User: A tryptophan stands on a helix near the start of this target, a RelE/ParE family toxin from an Enterobacterales type II toxin-antitoxin system. How does a nanobody meet the surface around it?

Target sequence: MRMDNLLRLFVEWSYNKERKKSGITDFQLRQLVVELLADPKDGSLGGGVYKKRVALQAGTRGGARTIIIYHQGDRVYFLDGWEKKDVPKSGPEIPPNVLNFYKLQSRMFKSKTENQIKTDLENKVYIEMAKAEVEKKYD

Starting nanobody: QVQLVESGGGLVQPGRSLRLSCAASGYEREIAHMAWYRQAPGKQRELVASIFSKVSTIYADSVKGRFTISRDNGKNTVYLQMNSLKPEDTAVYYCNVIRFNYWGQGTQVTVSS

This is the structural model for those sequences.
Amino acid sequence: MRMDNLLRLFVEWSYNKERKKSGITDFQLRQLVVELLADPKDGSLGGGVYKKRVALQAGTRGGARTIIIYHQGDRVYFLDGWEKKDVPKSGPEIPPNVLNFYKLQSRMFKSKTENQIKTDLENKVYIEMAKAEVEKKYD
Amino acid sequence: QVQLVESGGGLVQPGRSLRLSCAASGYEREIAHMAWYRQAPGKQRELVASIFSKVSTIYADSVKGRFTISRDNGKNTVYLQMNSLKPEDTAVYYCNVIRFNYWGQGTQVTVSS
């Protein structure tokens, strides 16, 4: 059943550029998936949207945040992110209109067909990372 | 600091068209997530259209089939083509960069006989 334990991982094109500038590695993104599967309620914003914390190198206080779209048994999308130090001083870190935008994207990604995903990859809307293995729950 | 400047608003008769533009400056990279909102007097600001990444678009039900969001390839400029305008479209239209919730100053659209 090893093929049933592989999750496809996608990184939105703009976030991919930004996370690399922040020094966030593919390994760290995979570790976020491990964390997400181990505790699905932690960081949940509803609608398959998650905010996860990522530590940064060189002593950056507060680290970074990554927005993940995940529905059980489906593909993982790394949608957006920011360094904590760059969050505006006033207002919520994720304003209501931004959260609504993430939830709309989550619904759209959940409904994508394999042909639509193929087209998105050809258009470089997102980058596919190497797949992630998940542990079997019942072993 | 990212700054957003909207343009293209005006006074038009019902059934006519307008094209709004939003230029983002103060950036060193492409901004992939931009949106248009509008606010009529006495009402809350509402999403009109958004563009995610290169091709993913979302429209409010009230503007579907009449409004089109688009962007210049490789530039931080987004457009809103507004066709078949109705008096109910009268509002200040705001451009928004979604990630950190940056907003422009708005451009007035008035649809009236």

Model: That is the toxin's Trp13, touched by the nanobody's CDR1 and CDR2, while CDR3 reaches toxin Asp80, Trp82 and Phe101. Numbering is sequential along each chain, not by an antibody scheme. All structures and binding outcomes here are predictions from modelled interfaces, not measurements.

User: What does R29G do in CDR1?

Model: It gives a predicted gain and becomes the incumbent, the best design so far. Arg29 forms a salt bridge with toxin Glu18, which glycine only grazes, and framework Tyr37 also loses its hydrogen bond to toxin Asn97. These losses don't explain the gain, though a more flexible loop might.

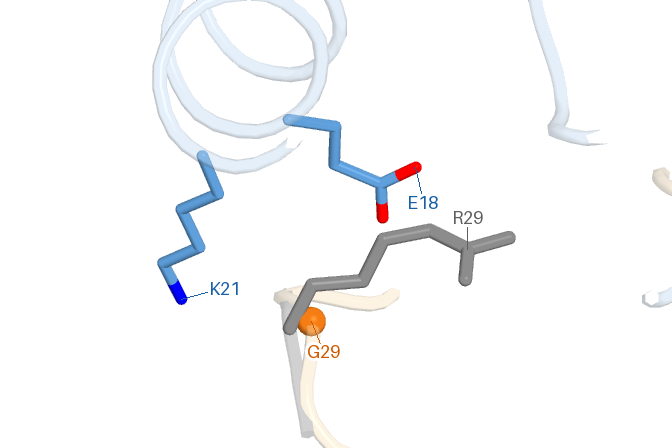
R29G near toxin Glu18 and Lys21, with the old binder laid onto the new pose, the old side chain gray, the new orange and target residues blue. The close-ups each come from a single predicted structure, whose polar contacts are dashed; a bond that most other predictions lack is treated as absent in the text.

User: And S56L, in CDR2?

Model: The modelled interaction gets much weaker, so the incumbent stays. Ser56 hydrogen-bonds to toxin Gln105, whereas the leucine variant has no reliable placement. Leucine lacks the hydroxyl and may be too bulky here.

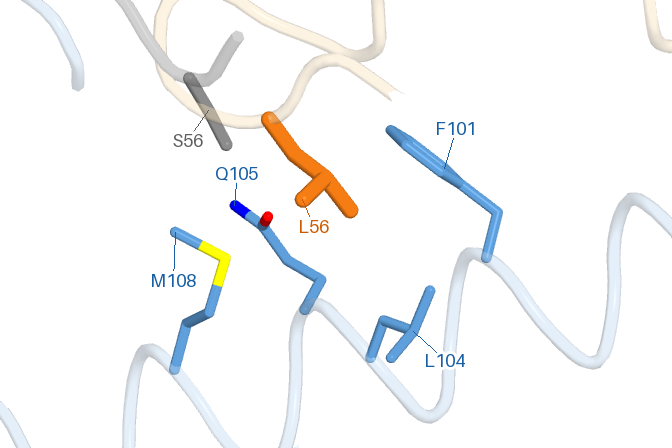
S56L beside toxin Phe101, Leu104, Gln105 and Met108.

User: What about E28G, back in CDR1?

Model: Predicted binding is essentially unchanged, and the mutation is not kept. Glu28 only brushes toxin Lys21, and glycine makes no lasting contact. Nanobody Tyr102 picks up toxin Pro88, to no evident benefit.

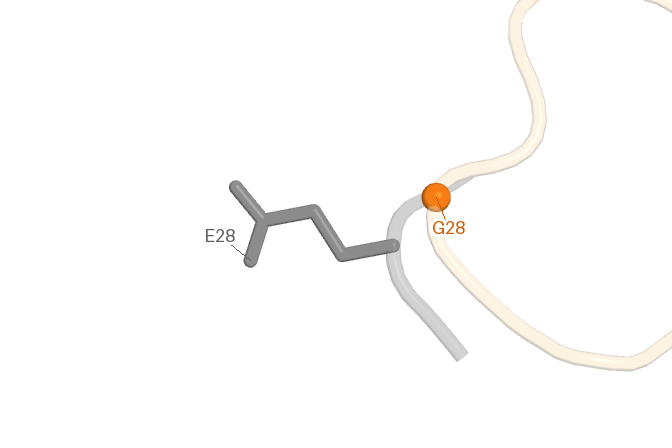
E28G, with no target residue close enough to be drawn.

User: How does Y27S/K54A/S56T fare?

Model: It is a large predicted loss and is dropped. In the incumbent, Tyr27 hydrogen-bonds to toxin Glu18, Lys54 lies against toxin Trp13 and Lys124 and bonds to the latter's backbone, and Ser56 bonds to toxin Gln105. The variant cannot be positioned with confidence, and no single mutation can be blamed.

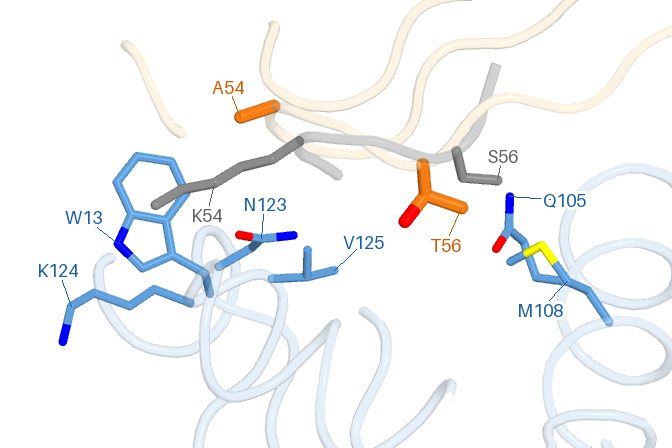
S56T and K54A near toxin Trp13, Gln105 and Lys124.

User: What happens with R99K in CDR3?

Model: It is computed to be favorable and joins the incumbent. Lysine keeps arginine's salt bridges to toxin Glu18 and Asp80 and its hydrogen bond to the Gly81 backbone, giving up packing against Asp80 and Trp82. The compact amine may suit this acidic spot better than a broad guanidinium group.

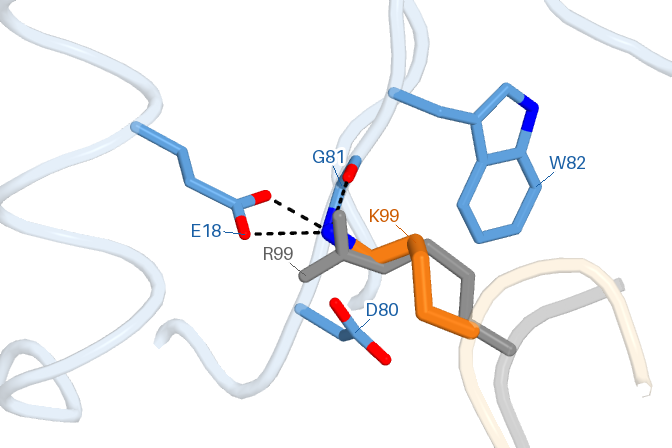
R99K among toxin Glu18, Asp80, Gly81 and Trp82.

User: And F52L/K54F/I58Y, all in CDR2?

Model: The modelled interaction gets stronger, and all three carry forward. Leu52 keeps phenylalanine's toxin partners: Glu12, Leu79, Phe101, Gln105 and Phe109. Tyr58, like isoleucine, covers toxin Leu104 and Met108. Position 54 trades packing on toxin Trp13 for a faint touch on Ser14. Nanobody Glu30, Ala32 and Ser53 also let go of Trp13, while Ser56 gains toxin Val125. Hydrophobic fit may improve, but the credit cannot be divided.

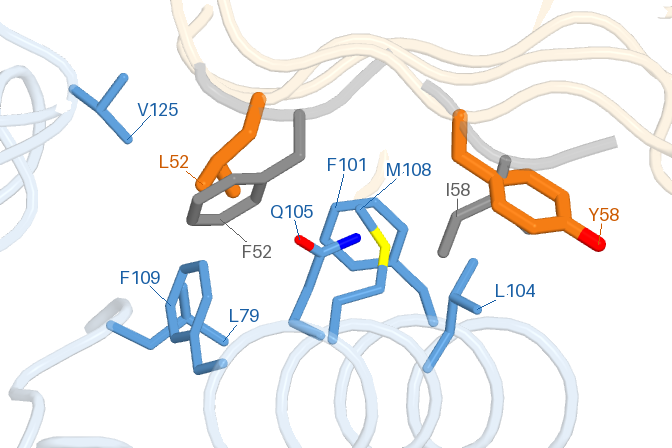
F52L and I58Y against toxin Leu79, Phe101, Leu104 and Met108.

User: What comes of A32Q/H33N/F100Y?

Model: The set is computed to be strongly unfavorable and is discarded. In CDR1, Gln32 packs against toxin Ser14, which alanine only skims, but Asn33 hardly reaches toxin Glu12 and Phe101, where histidine rests. In CDR3, Tyr100 keeps toxin Trp82 and Asp86 but loses Val87 and Pro88. Nanobody Ser50, Leu52 and Ser53 each shed a contact too, suggesting a general loosening.

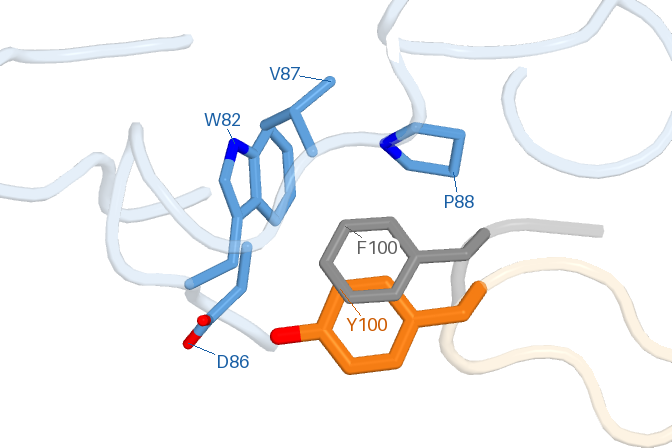
F100Y beside toxin Trp82, Asp86, Val87 and Pro88.

User: What does H33P do?

Model: It brings a predicted loss, so histidine stays. Proline holds toxin Phe101 but not Glu12. Nanobody Ser53 loses its hydrogen bond to that glutamate, and Leu52 and Ile98 come off toxin Leu79 and Val98. New contacts with toxin Glu18 and Lys124 apparently don't compensate.

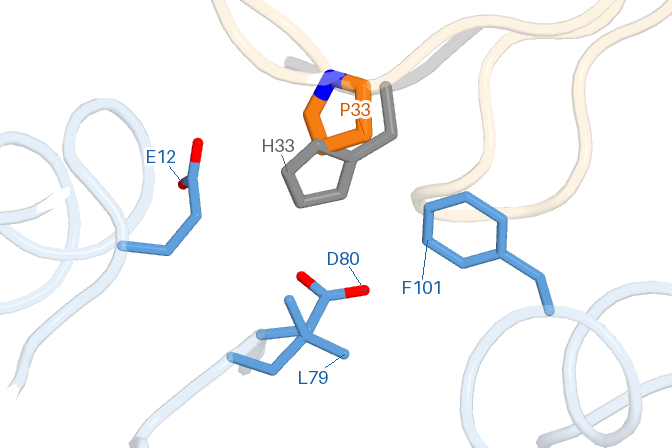
H33P near toxin Glu12, Leu79, Asp80 and Phe101.

User: And F54A?

Model: The modelled interaction gets weaker, and Phe54 is retained. The ring only grazes toxin Ser14, and alanine has no persistent partner. So small a change in contacts doesn't explain the loss.

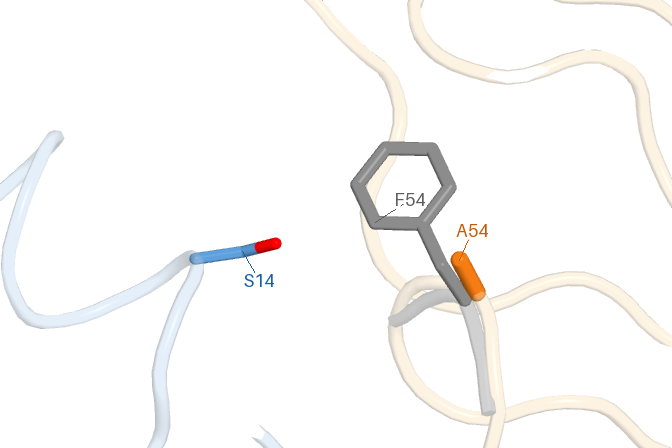
F54A near toxin Ser14.

User: How about its neighbor, with S53H?

Model: That is computed to be unfavorable and is set aside. Ser53 hydrogen-bonds to toxin Glu12 and Ser14. Histidine instead leans on Trp13 and Ser14, bonding to the latter's backbone. Nanobody Leu52 swaps toxin Leu79 and Phe101 for Val125, and His33 leaves toxin Glu12, so the larger ring may displace its neighbors.

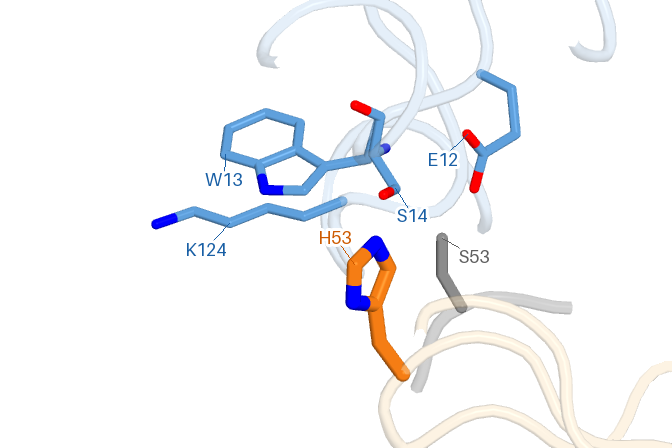
S53H among toxin Glu12, Trp13, Ser14 and Lys124.

User: What does H33P/S53G/V55G give?

Model: A predicted gain, making it the new incumbent. Pro33 keeps both of histidine's toxin partners, Glu12 and Phe101. Gly53 gives up serine's hydrogen bonds and Gly55 gives up valine's packing on toxin Val125; both sit lightly by toxin Asn123. Nanobody Ile31 gains toxin Trp13 and Lys124, and Leu52 exchanges toxin Leu79 for Val125. Since H33P alone is a predicted loss, one or both glycines seem to matter, perhaps by letting CDR2 settle differently.

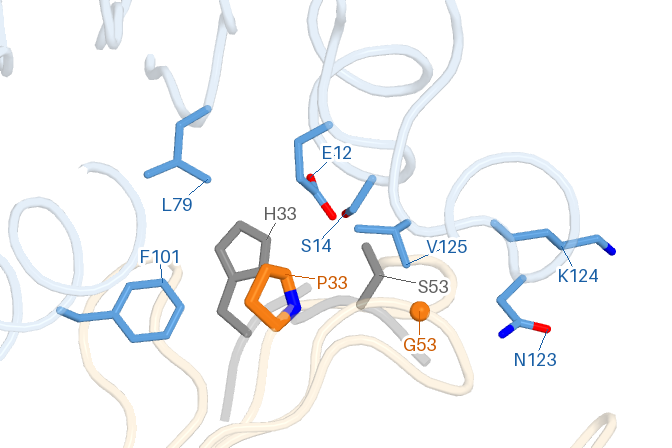
H33P and S53G near toxin Glu12, Phe101, Asn123 and Val125.

User: And G53L/F54W/T57M?

Model: The modelled interaction gets far weaker, and the incumbent stands. There, Gly53 skims toxin Asn123 through Val125, Thr57 brushes toxin Met108, and Phe54 packs against toxin Asn123 and Lys124, with a backbone-to-backbone hydrogen bond to Asn123. With all three enlarged, no dependable binding arrangement emerges. Crowding is a plausible cause.

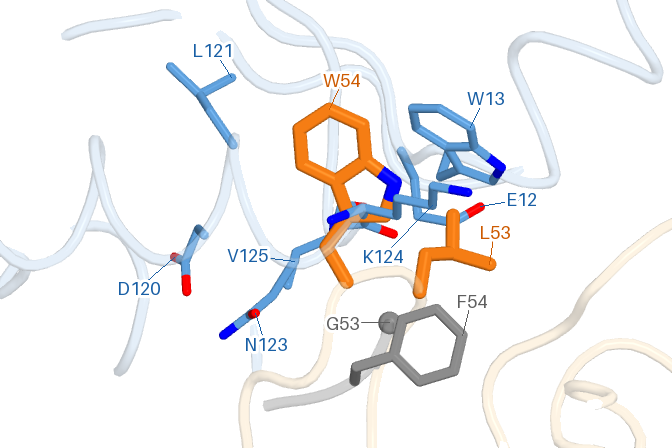
F54W and G53L near toxin Trp13, Asn123 and Lys124, with the variant laid onto the earlier design's pose.

User: What about Y27N/P33D/S50T?

Model: This trial is a large predicted loss and is not adopted. Pro33 rests on toxin Glu12 and Phe101, while Tyr27 lightly touches toxin Ser14 and Glu18, and Ser50 the Phe101 helix. The variant's placement is too uncertain to read contacts from. Aspartate beside a glutamate and an aromatic ring could be costly, but this trial doesn't isolate it.

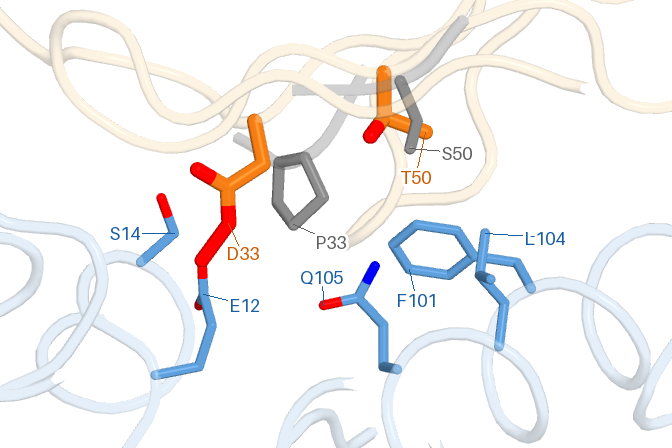
P33D and S50T near toxin Glu12, Phe101 and Gln105.

User: How does E30I do in CDR1?

Model: It is computed to be unfavorable, so Glu30 remains. Glutamate only grazes toxin Trp13, Ser14 and Lys17, whereas isoleucine packs against Lys17. Nanobody Gly53 and Phe54 gain contacts, but Ile31, Pro33 and Tyr37 lose toxin Lys124, Glu12 and Asn97, respectively. Removing a negative charge near lysine may also hurt.

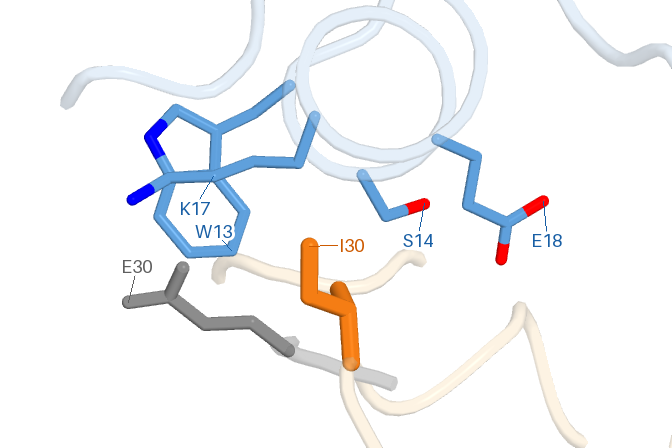
E30I beside toxin Trp13, Ser14, Lys17 and Glu18.

User: And Y58V?

Model: The modelled interaction gets much weaker, and tyrosine is kept. Valine still touches toxin Leu104 and Met108, but nanobody Pro33 and Ile98 lose toxin Phe101 and Val98. Isoleucine and tyrosine both serve here in incumbents, so valine may be too short to seat the nanobody against this helix.

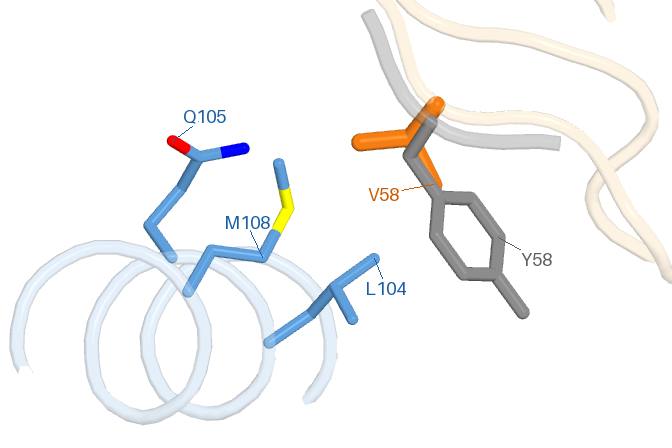
Y58V against toxin Leu104, Gln105 and Met108.

User: Which design is best overall, and what does this target want?

Model: The best carries R29G/H33P/F52L/S53G/K54F/V55G/I58Y/R99K, a large predicted gain over the start, with a confidently modelled interface.

Final nanobody: QVQLVESGGGLVQPGRSLRLSCAASGYEGEIAPMAWYRQAPGKQRELVASILGFGSTYYADSVKGRFTISRDNGKNTVYLQMNSLKPEDTAVYYCNVIKFNYWGQGTQVTVSS

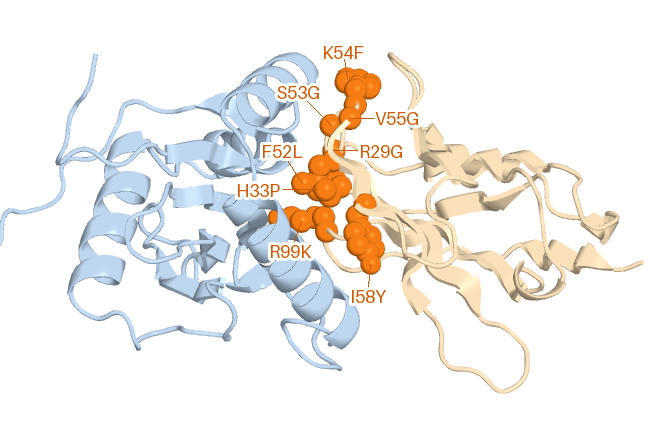
The whole final complex, with the target pale blue, the binder pale orange and side chains that differ from the start as orange spheres.

The predictions favor hydrophobic cover along one toxin helix: nanobody Pro33, Leu52 and Ile98 around its Phe101, and a sizeable side chain such as Tyr58 over its Leu104 and Met108. Nanobody Ile31 meets toxin Trp13, and Phe100 lies on toxin Trp82 and Asp86. Toxin Glu18 and Asp80 take a positive charge at nanobody position 99, preferably lysine, while nanobody Asn101 hydrogen-bonds to toxin Asn97.

In CDR2, they favor Phe54 against toxin Asn123 and Lys124, flanked by glycines that arrive together with Pro33, and a small polar Ser56, which now hydrogen-bonds to toxin Lys112. In CDR1, Gly29 is preferred to arginine.

They disfavor bulk at nanobody positions 53 and 56, shrinking 54 to alanine or 58 to valine, isoleucine in place of Glu30, and Pro33 without the accompanying CDR2 changes.